# Shaping an antibody against a winged helix-turn-helix regulator

The target is a winged helix-turn-helix transcriptional regulator from Nakamurella. The site spans helices, neighbouring strands and loops, mixing charged side chains with nonpolar patches.

Target sequence: MRGPMLAKIGRALTRDSGLSLPDYEVLVALSESDEGVVHVQDLLRSTDWEASRMSHHLSRMQTRGLVLRRPCPSDGRSSEVVLTRAGRTAIEQAAPRHVRAVRAEFIDLLSDEQLRVLGEIDQVIVEHLGDAAQLSGDCGTAEPGPDAR

Starting antibody Fv: VH: DVQLQESGPSLVKPSQTLSLTCSVTGDSITIGLWSWIRKFPGNRLEYMGFVYFTGTTSYNPSLKSRISITRDTSKNQYYLDLNSVTTEDTATYYCANGNDQYWGQGTLVTVSA VL: DIVLTQSPATLSVTPGNSVSLSCRASQSVSYRLHWYQQKSHESPRLLIKYGNVLQSGIPSRFSGSGSGTDFTLSINSVETEDFGMYFCQQDYNLRVTFGGGTKLEIK

Modelled complex:
């Protein structure tokens, strides 16, 4: 069930905006920062991606002009990811259509009661995952991105 | 190797519409931002606006009632129309892309009776 | 509008010496400040994006620093090919603006 729905939503996003779902996820994370810049480590935490996956994907996005990696001013060994003007335009254009597509393929199919129950299920899962992370002793657990340069 | 080339008239009469074409080679205008910028006598630069590859535009508010930026993806071209020009619109006009990384050569447009 | 004030308006330098060009914004533009060079009869050439990112093909004698309201373009050991106009640009918001420029000329 999830694979076909995500594939359909992904095809619509690409058709309408030229973005993949991974592109969109990165751009949303950047756009939620007040400055439009995020340390790679924070981006890894917010997306839950492996560092090598993130590094390769950011390189492809940078080639397309959607993002740019820059040295962190306070730490020359780490890097930040900058949302370019083109990247900002891309997410601003794509977000309303993508929300409508997700709504049409998922949310609008469900009754209010089904949505309420789904929210309760999600909360149980989130609480479980949060408890597991706390038990792991997580301070400083994320590594810096594998390619600061 | 991306190249941009402006074309259009070098002389326009006041009250007419200034119409310019930017022809792009080495890249497709189906991706990214495509801008118009002008340089007045005295070296003052003004950002006029852009068209995003989906057709959405963003214009400098000082020009918003007079400016139109459009595109033709089949020709790999985008266009500037500036209505109701005055002598104050005399400038060198540039097209640019890639978050303003690649610029055309520029074309001088004089607005004169 | 965010006003970018470049100083000095003209800077005379002997080749081999180093210079710094200033761009001050009327309000914070965070890191979103870019530097361009324009020589006579040429289009602008992008040197530095986002305060400190040297662009491909630009000599390493160019560097950028600063954030917020105060930005500097530095040229270490100026060469004769470096003379011309230098402009800063901000894109902190959709109302993109440019500074008035600094002319770098031979002393």
């Amino acid at each position: 069930m999830r694979g076909p729905m995500l594939a359909k939503i992904g095809r619509a996003l690409t058709r309408d905006s030229g973005l993949s779902l991974p592109d969109y996820e990165v751009l949303v994370a950047l756009s939620e920062s007040d400055e439009g810049v995020v340390h790679v480590q924070d981006l890894l935490r917010s997306t839950d991606w492996e560092a090598s996956r993130m590094s390769h994907h950011l390189s492809r996005m940078q080639t397309r002009g959607l993002v740019l990696r820059r040295p962190c001013p306070s730490d020359g060994r780490s890097s930040e990811v900058v949302l370019t003007r083109a990247g900002r335009t891309a997410i601003e254009q794509a977000a309303p259509r993508h929300v409508r597509a997700v709504r049409a393929e998922f949310i609008d199919l469900l009754s209010d009661e089904q949505l309420r129950v789904l929210g309760e299920i999600d909360q149980v899962i989130v609480e479980h995952l949060g408890d597991a992370a706390q038990l792991s002793g997580d301070c400083g657990t994320a590594e810096p991105g594998p390619d600061a340069r | 190797d991306v190249q941009l080339q402006e074309s259009g008239p070098s002389l326009v009469k006041p009250s007419q519409t200034l119409s310019l074409t930017c022809s792009v080679t080495g890249d497709s205008i189906t991706i990214g931002l495509w801008s118009w910028i002008r340089k007045f006598p005295g070296n003052r630069l003004e950002y006029m606006g852009f068209v995003y590859f989906t057709g959405t535009t963003s214009y400098n508010p000082s020009l918003k009632s007079r400016i139109s930026i459009t595109r033709d993806t089949s020709k790999n071209q985008y266009y500037l129309d500036l209505n109701s020009v005055t002598t104050e619109d005399t400038a060198t006009y540039y097209c640019a892309n890639g978050n303003d990384q690649y610029w055309g050569q520029g074309t001088l447009v004089t607005v004169s009776a | 509008d965010i006003v970018l004030t470049q100083s000095p308006a003209t800077l005379s330098v002997t080749p081999g010496n180093s210079v710094s060009l200033s761009c001050r914004a009327s309000q914070s533009v965070s890191y979103r400040l870019h530097w361009y060079q324009q020589k006579s009869h040429e289009s602008p050439r992008l040197l530095i994006k986002y305060g400190n990112v040297l662009q491909s093909g630009i000599p390493s004698r160019f560097s950028g620093s600063g954030s917020g309201t105060d930005f500097t373009l530095s040229i270490n050991s100026v060469e004769t090919e470096d003379f011309g106009m230098y402009f800063c640009q901000q894109d902190y918001n959709l109302r993109v603006t440019f500074g008035g420029g600094t002319k770098l000329e031979i002393k």

All structures and outcomes here are computed, so each verdict reflects a predicted score rather than a measurement. Numbering is sequential along each chain. Antibody residues are marked heavy or light, and unmarked residues belong to the target. Each variant is compared with the parent sequence, the best design so far.

## The helix from Arg85 to Gln93

What does heavy S35R/F50L do, given that heavy Ser35 grazes Arg85 and heavy Phe50 rests against Thr89?

Prediction: Computed binding is greatly reduced, and no reliable pose emerges. An arginine beside Arg85 may bring crowding and repulsion, though its effect is not isolated.

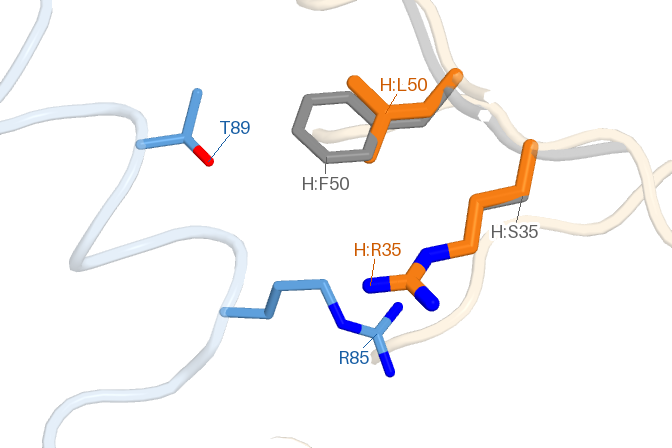
Heavy S35R/F50L is overlaid on the earlier pose near Arg85 and Thr89, with old side chains gray, new ones orange and target residues blue. Only one of the repeated predictions is pictured each time, with dashes for its possible hydrogen bonds; the discussion ignores those that don't recur across predictions.

Heavy Tyr52 lies against Thr89, Ala90 and Gln93, heavy Thr54 hydrogen-bonds to Gln93, and light Asp91 pairs with Arg85. What follows from heavy Y52V/T54V with light D91E?

Prediction: The variant is far inferior by the score and cannot be placed confidently. Valine offers neither a broad ring nor a hydroxyl, which may loosen the hold on this helix.

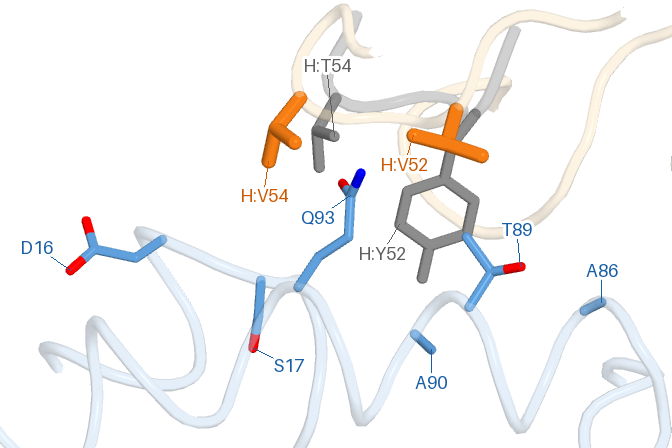
Heavy Y52V/T54V appears with Thr89, Ala90 and Gln93.

How does light D91E/Y92R fare, where light Asp91 salt-bridges Arg85 and light Tyr92 only brushes Arg88?

Prediction: Modelled binding is improved, and this becomes the parent sequence. Light Glu91 touches Arg85 without the salt bridge, while light Arg92 forms one with Glu35. Light Arg32 gains a hydrogen bond to the Glu35 backbone, and light Ser30 loses its bond to Glu35. The new charge pair may help in this pose, but neither replacement is tested alone.

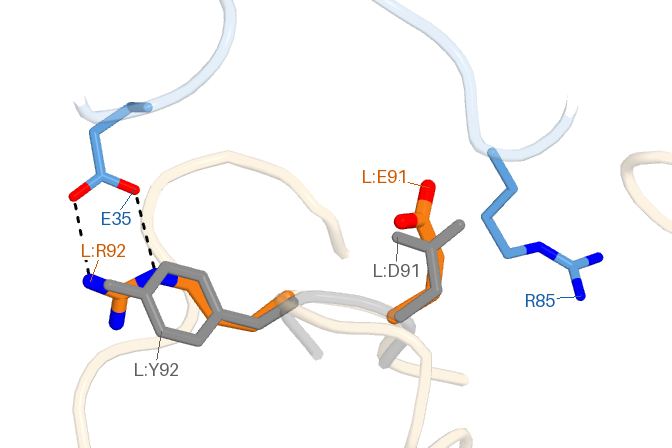
Light D91E/Y92R is shown with Glu35 and Arg85.

Heavy Phe50 now hardly reaches Thr89, while heavy Tyr52 still covers Thr89, Ala90 and Gln93. What about heavy F50I/Y52M?

Prediction: Expected binding is much weaker, with no dependable pose. Losing heavy Tyr52 is shared with the earlier valine variant, suggesting that its flat ring suits the helix surface.

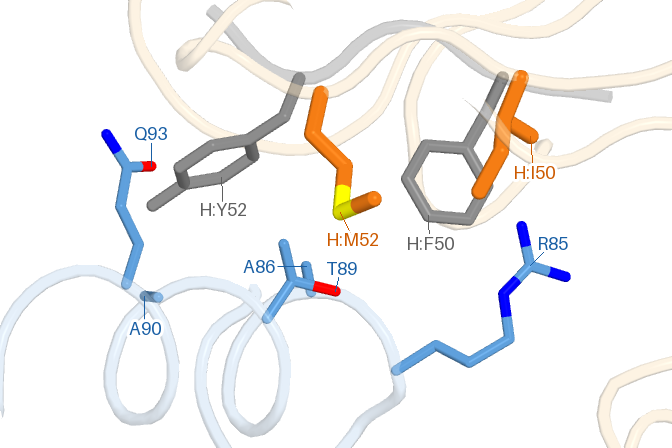
Heavy F50I/Y52M is drawn beside Thr89, Ala90 and Gln93.

## Around Arg85 and the Glu35 loop

Light Arg32 bonds to the backbones of Glu35 and Leu83 but sits near the similarly charged Arg88, and light Glu91 touches Arg85. What comes of light R32Y/E91D?

Prediction: Computed binding is essentially unchanged, so the parent sequence stays. Light Tyr32 bonds to the Gly36 and Leu83 backbones and meets Val82, and light Asp91 restores the Arg85 salt bridge. Light Tyr31 loses contacts with Glu35, Val37 and Val82, possibly cancelling the gains.

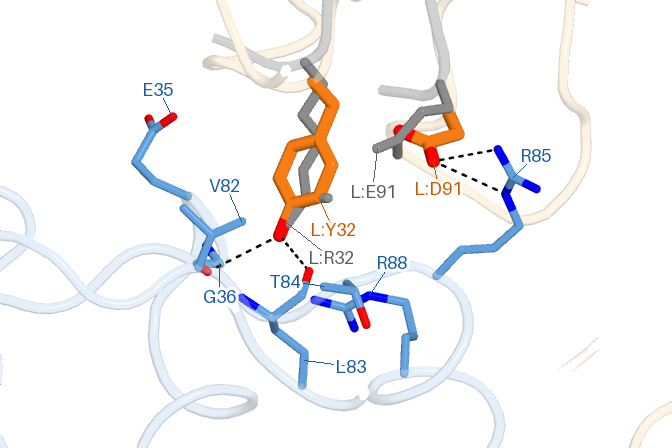
Light R32Y/E91D appears with Gly36, Val82, Leu83, Arg85 and Arg88.

Heavy Asp100 pairs with Arg85, light Arg92 pairs with Glu35, and light Val96 leans on Arg85. What happens with heavy D100Y and light R92N/V96Y?

Prediction: The combination is predicted to be severely damaging, leaving the pose uncertain. Removing salt-bridging charges while crowding Arg85 with rings is a plausible cause.

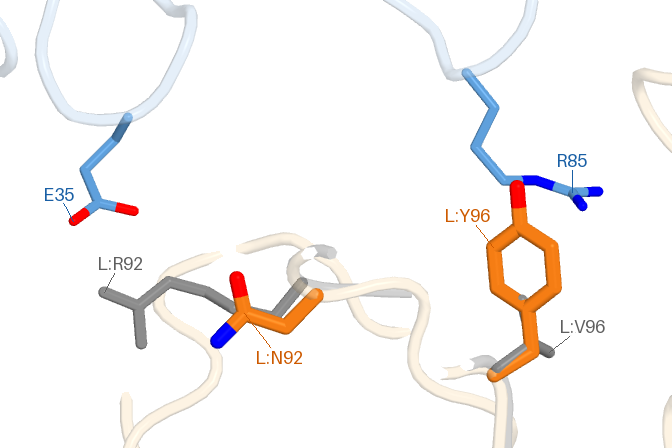
Light R92N/V96Y is overlaid on the earlier pose beside Glu35 and Arg85.

What does heavy F53H/N99H change, when heavy Phe53 skims Ser17 and heavy Asn99 bonds to the Gly65 and Ala86 backbones?

Prediction: Modelled binding is reduced. Heavy His53 still skims Ser17, but heavy His99 rests on Thr84 without those hydrogen bonds. The compact amide probably fits the backbone better than a ring does.

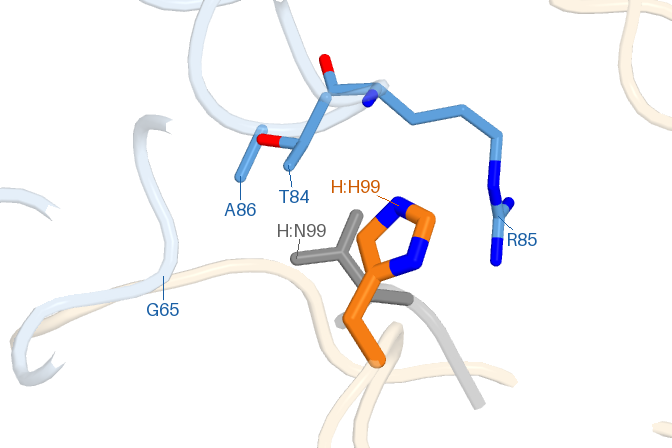
Heavy N99H is shown among Gly65, Thr84 and Ala86.

Heavy Ile29 has no lasting target contact, while light Glu91 and light Leu94 both touch Arg85. How does heavy I29P with light E91D/L94H compare?

Prediction: It is superior by the score and becomes the parent sequence. Heavy Pro29 makes no steady contact, light Asp91 stays against Arg85, and light His94 brushes Arg88 and Glu92. Heavy Tyr47 now meets Arg85, and light Ser30 regains its Glu35 bond as light Arg32 loses its own. These small shifts do not clearly explain the gain.

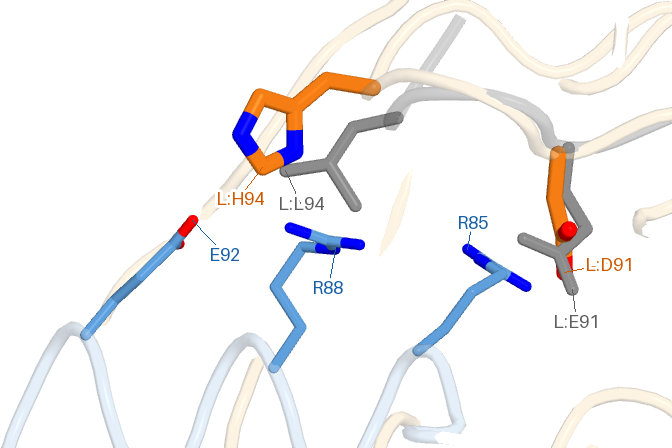
Light E91D/L94H appears with Arg85, Arg88 and Glu92.

What is the effect of heavy T30S with light R92L, now that light Arg92 scarcely reaches Glu35 and heavy Thr30 has no stable partner?

Prediction: Both are predicted to be tolerated, with little change, and neither is kept. The new side chains make no steady target contact. With the Glu35 salt bridge already gone, there is probably little to lose.

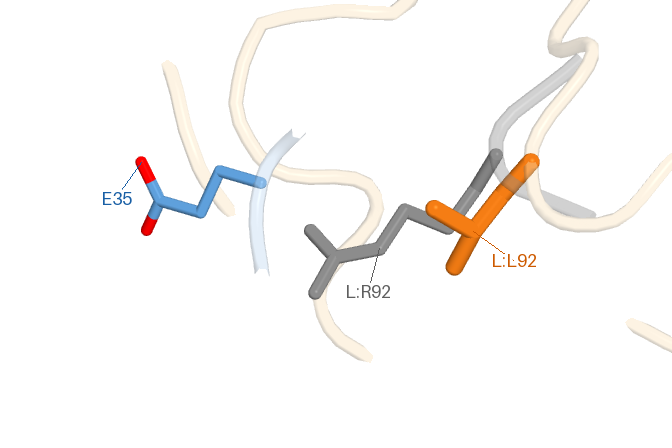
Light R92L is drawn with Glu35.

## The strands around Arg70 and Val82

Light Tyr50 covers Leu68, Val82 and Thr84, light Asp91 touches Arg85, and heavy Phe50 grazes Arg85 and Thr89. What about heavy F50A with light Y50F/D91E?

Prediction: Expected binding is about the same, and the parent sequence stands. Light Phe50 and light Glu91 preserve the packing, while heavy Ala50 loses contact. Neither the light Tyr50 hydroxyl nor the heavy Phe50 ring seems essential here.

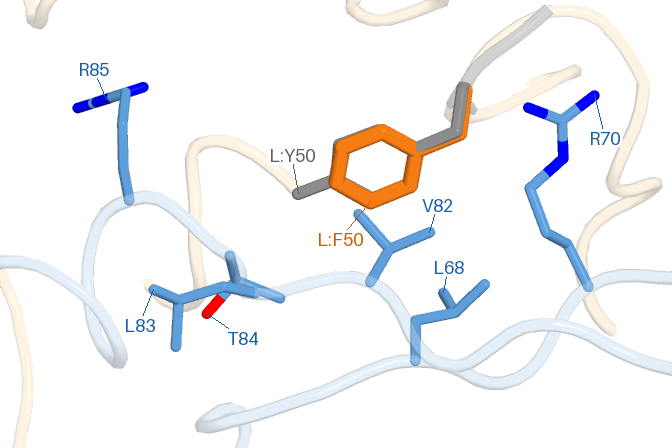
Light Y50F is shown against Leu68, Val82 and Thr84.

How does light N52Y/H94R perform, where light Asn52 bonds to the Pro71 backbone and light His94 brushes Arg88 and Glu92?

Prediction: Computed binding is weaker. Light Tyr52 keeps the backbone bond, adds one to Arg70 and lies along Pro71 and Pro73, while light Arg94 salt-bridges Glu92. However, heavy Ile31, heavy Phe53 and heavy Thr56 lose packing against Leu19, Ser17 and Gln93 respectively, which may outweigh the local gains.

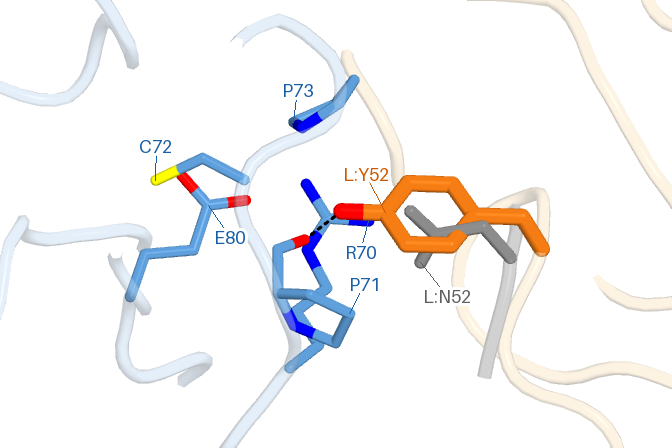
Light N52Y appears beside Arg70, Pro71 and Pro73.

Heavy Tyr52 covers Thr89, Ala90 and Gln93, light Ser30 bonds to Glu35, and light Tyr50 covers Leu68, Val82 and Thr84. What results from heavy Y52W with light S30K/Y50W?

Prediction: This variant is far inferior by the score. Heavy Trp52 additionally reaches Ala86, light Trp50 trades Thr84 for Val37, and light Lys30 touches Glu35 without a hydrogen bond or salt bridge. The lost bond and added bulk may matter, but the contacts hardly explain so large a drop.

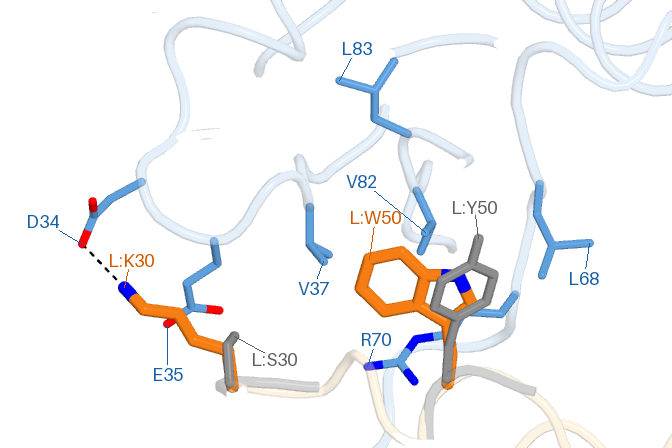
Light S30K/Y50W is shown near Glu35, Val37, Leu68 and Val82, with the old binder overlaid on the new pose.

Light Arg32 bonds to the Leu83 backbone close to Arg88, and light Asn52 bonds to the Pro71 backbone. What does light R32Y/N52Y bring?

Prediction: Modelled binding is stronger, and both replacements enter the parent sequence. Light Tyr32 bonds to Arg88 and the Gly36 and Leu83 backbones while contacting Val82. Light Tyr52 bonds to Arg70 and the Pro71 backbone and reaches Pro73, and light Asp91 regains its Arg85 salt bridge. Less repulsion and broader packing probably help. Each tyrosine appeared earlier without a net gain, so the accompanying residues seem to matter.

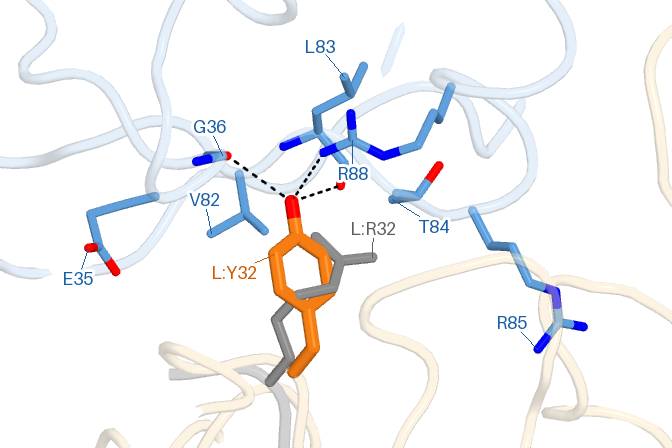
Light R32Y is drawn with Gly36, Val82, Leu83 and Arg88.

## The edge at Gln93

Heavy Ser35 grazes Arg85, heavy Thr54 skims Asp16 and Gln93, and heavy Thr56 bonds to Gln93. How does heavy S35G/T54D/T56V fare?

Prediction: Expected binding is sharply reduced, and no trustworthy pose remains. Repulsion between heavy Asp54 and Asp16, or extra flexibility from the glycine, could contribute, but the effects cannot be separated.

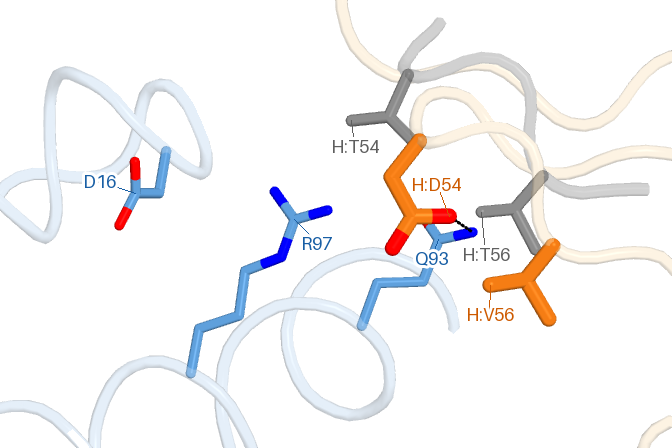
Heavy T54D/T56V appears with Asp16, Gln93 and Arg97.

What happens with heavy T30N/T56W, where heavy Thr30 lacks a steady contact and heavy Thr56 both touches and bonds to Gln93?

Prediction: Computed binding is roughly unchanged, and the variant is not kept. Heavy Asn30 finds no partner, while heavy Trp56 lies against Thr89 and Gln93. Packing may compensate for the lost hydrogen bond.

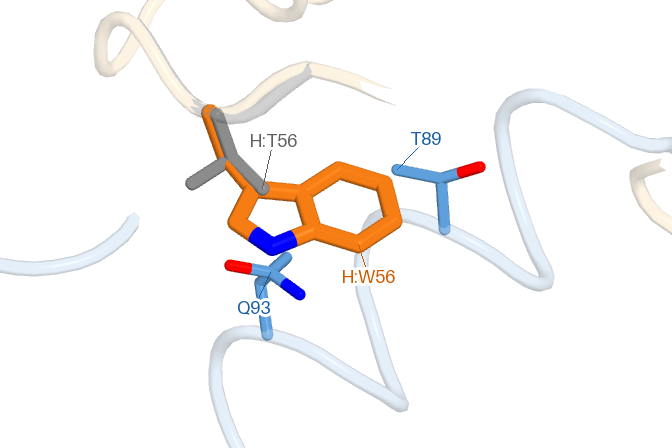
Heavy T56W is shown beside Thr89 and Gln93.

## The whole interface

The best design carries heavy I29P and light R32Y/N52Y/Y92R/L94H, with light position 91 back at aspartate. Its predicted binding is far stronger than that of the starting antibody, and its interface is modelled confidently.

Final sequence: VH: DVQLQESGPSLVKPSQTLSLTCSVTGDSPTIGLWSWIRKFPGNRLEYMGFVYFTGTTSYNPSLKSRISITRDTSKNQYYLDLNSVTTEDTATYYCANGNDQYWGQGTLVTVSA VL: DIVLTQSPATLSVTPGNSVSLSCRASQSVSYYLHWYQQKSHESPRLLIKYGYVLQSGIPSRFSGSGSGTDFTLSINSVETEDFGMYFCQQDRNHRVTFGGGTKLEIK

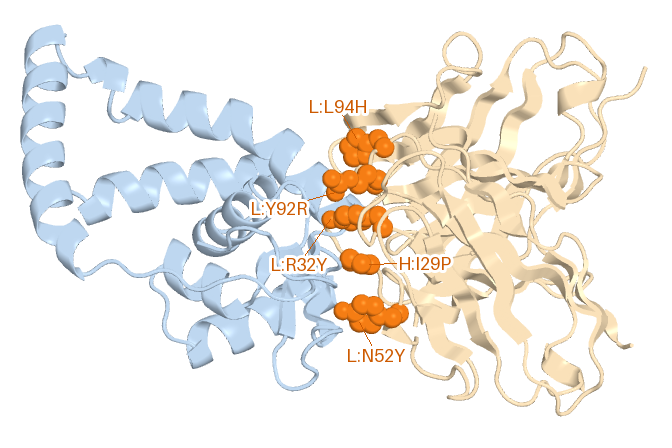
The final complex shows the target in pale blue and the antibody in pale orange, with side chains that differ from the start as orange spheres.

The predictions favor surrounding Arg85 with the acidic heavy Asp100 and light Asp91 and the nonpolar heavy Leu33 and light Val96. They favor tyrosine at heavy 52 against the helix, a phenylalanine-sized ring at light 50 over Leu68 and Val82, and tyrosines together at light 32 and light 52, combining packing with hydrogen bonds. Small polar side chains suit heavy 99, which reaches the target backbone, and light 30, beside Glu35.

Heavy 30, heavy 50, heavy 56 and light 92 accept some variation. The changes to avoid, all inferred from combined replacements, are positive charge or bulk crowded against Arg85, an acid near Asp16, loss of the heavy Tyr52 ring or heavy Asn99 amide, and enlarging both heavy Tyr52 and light Tyr50 to tryptophan.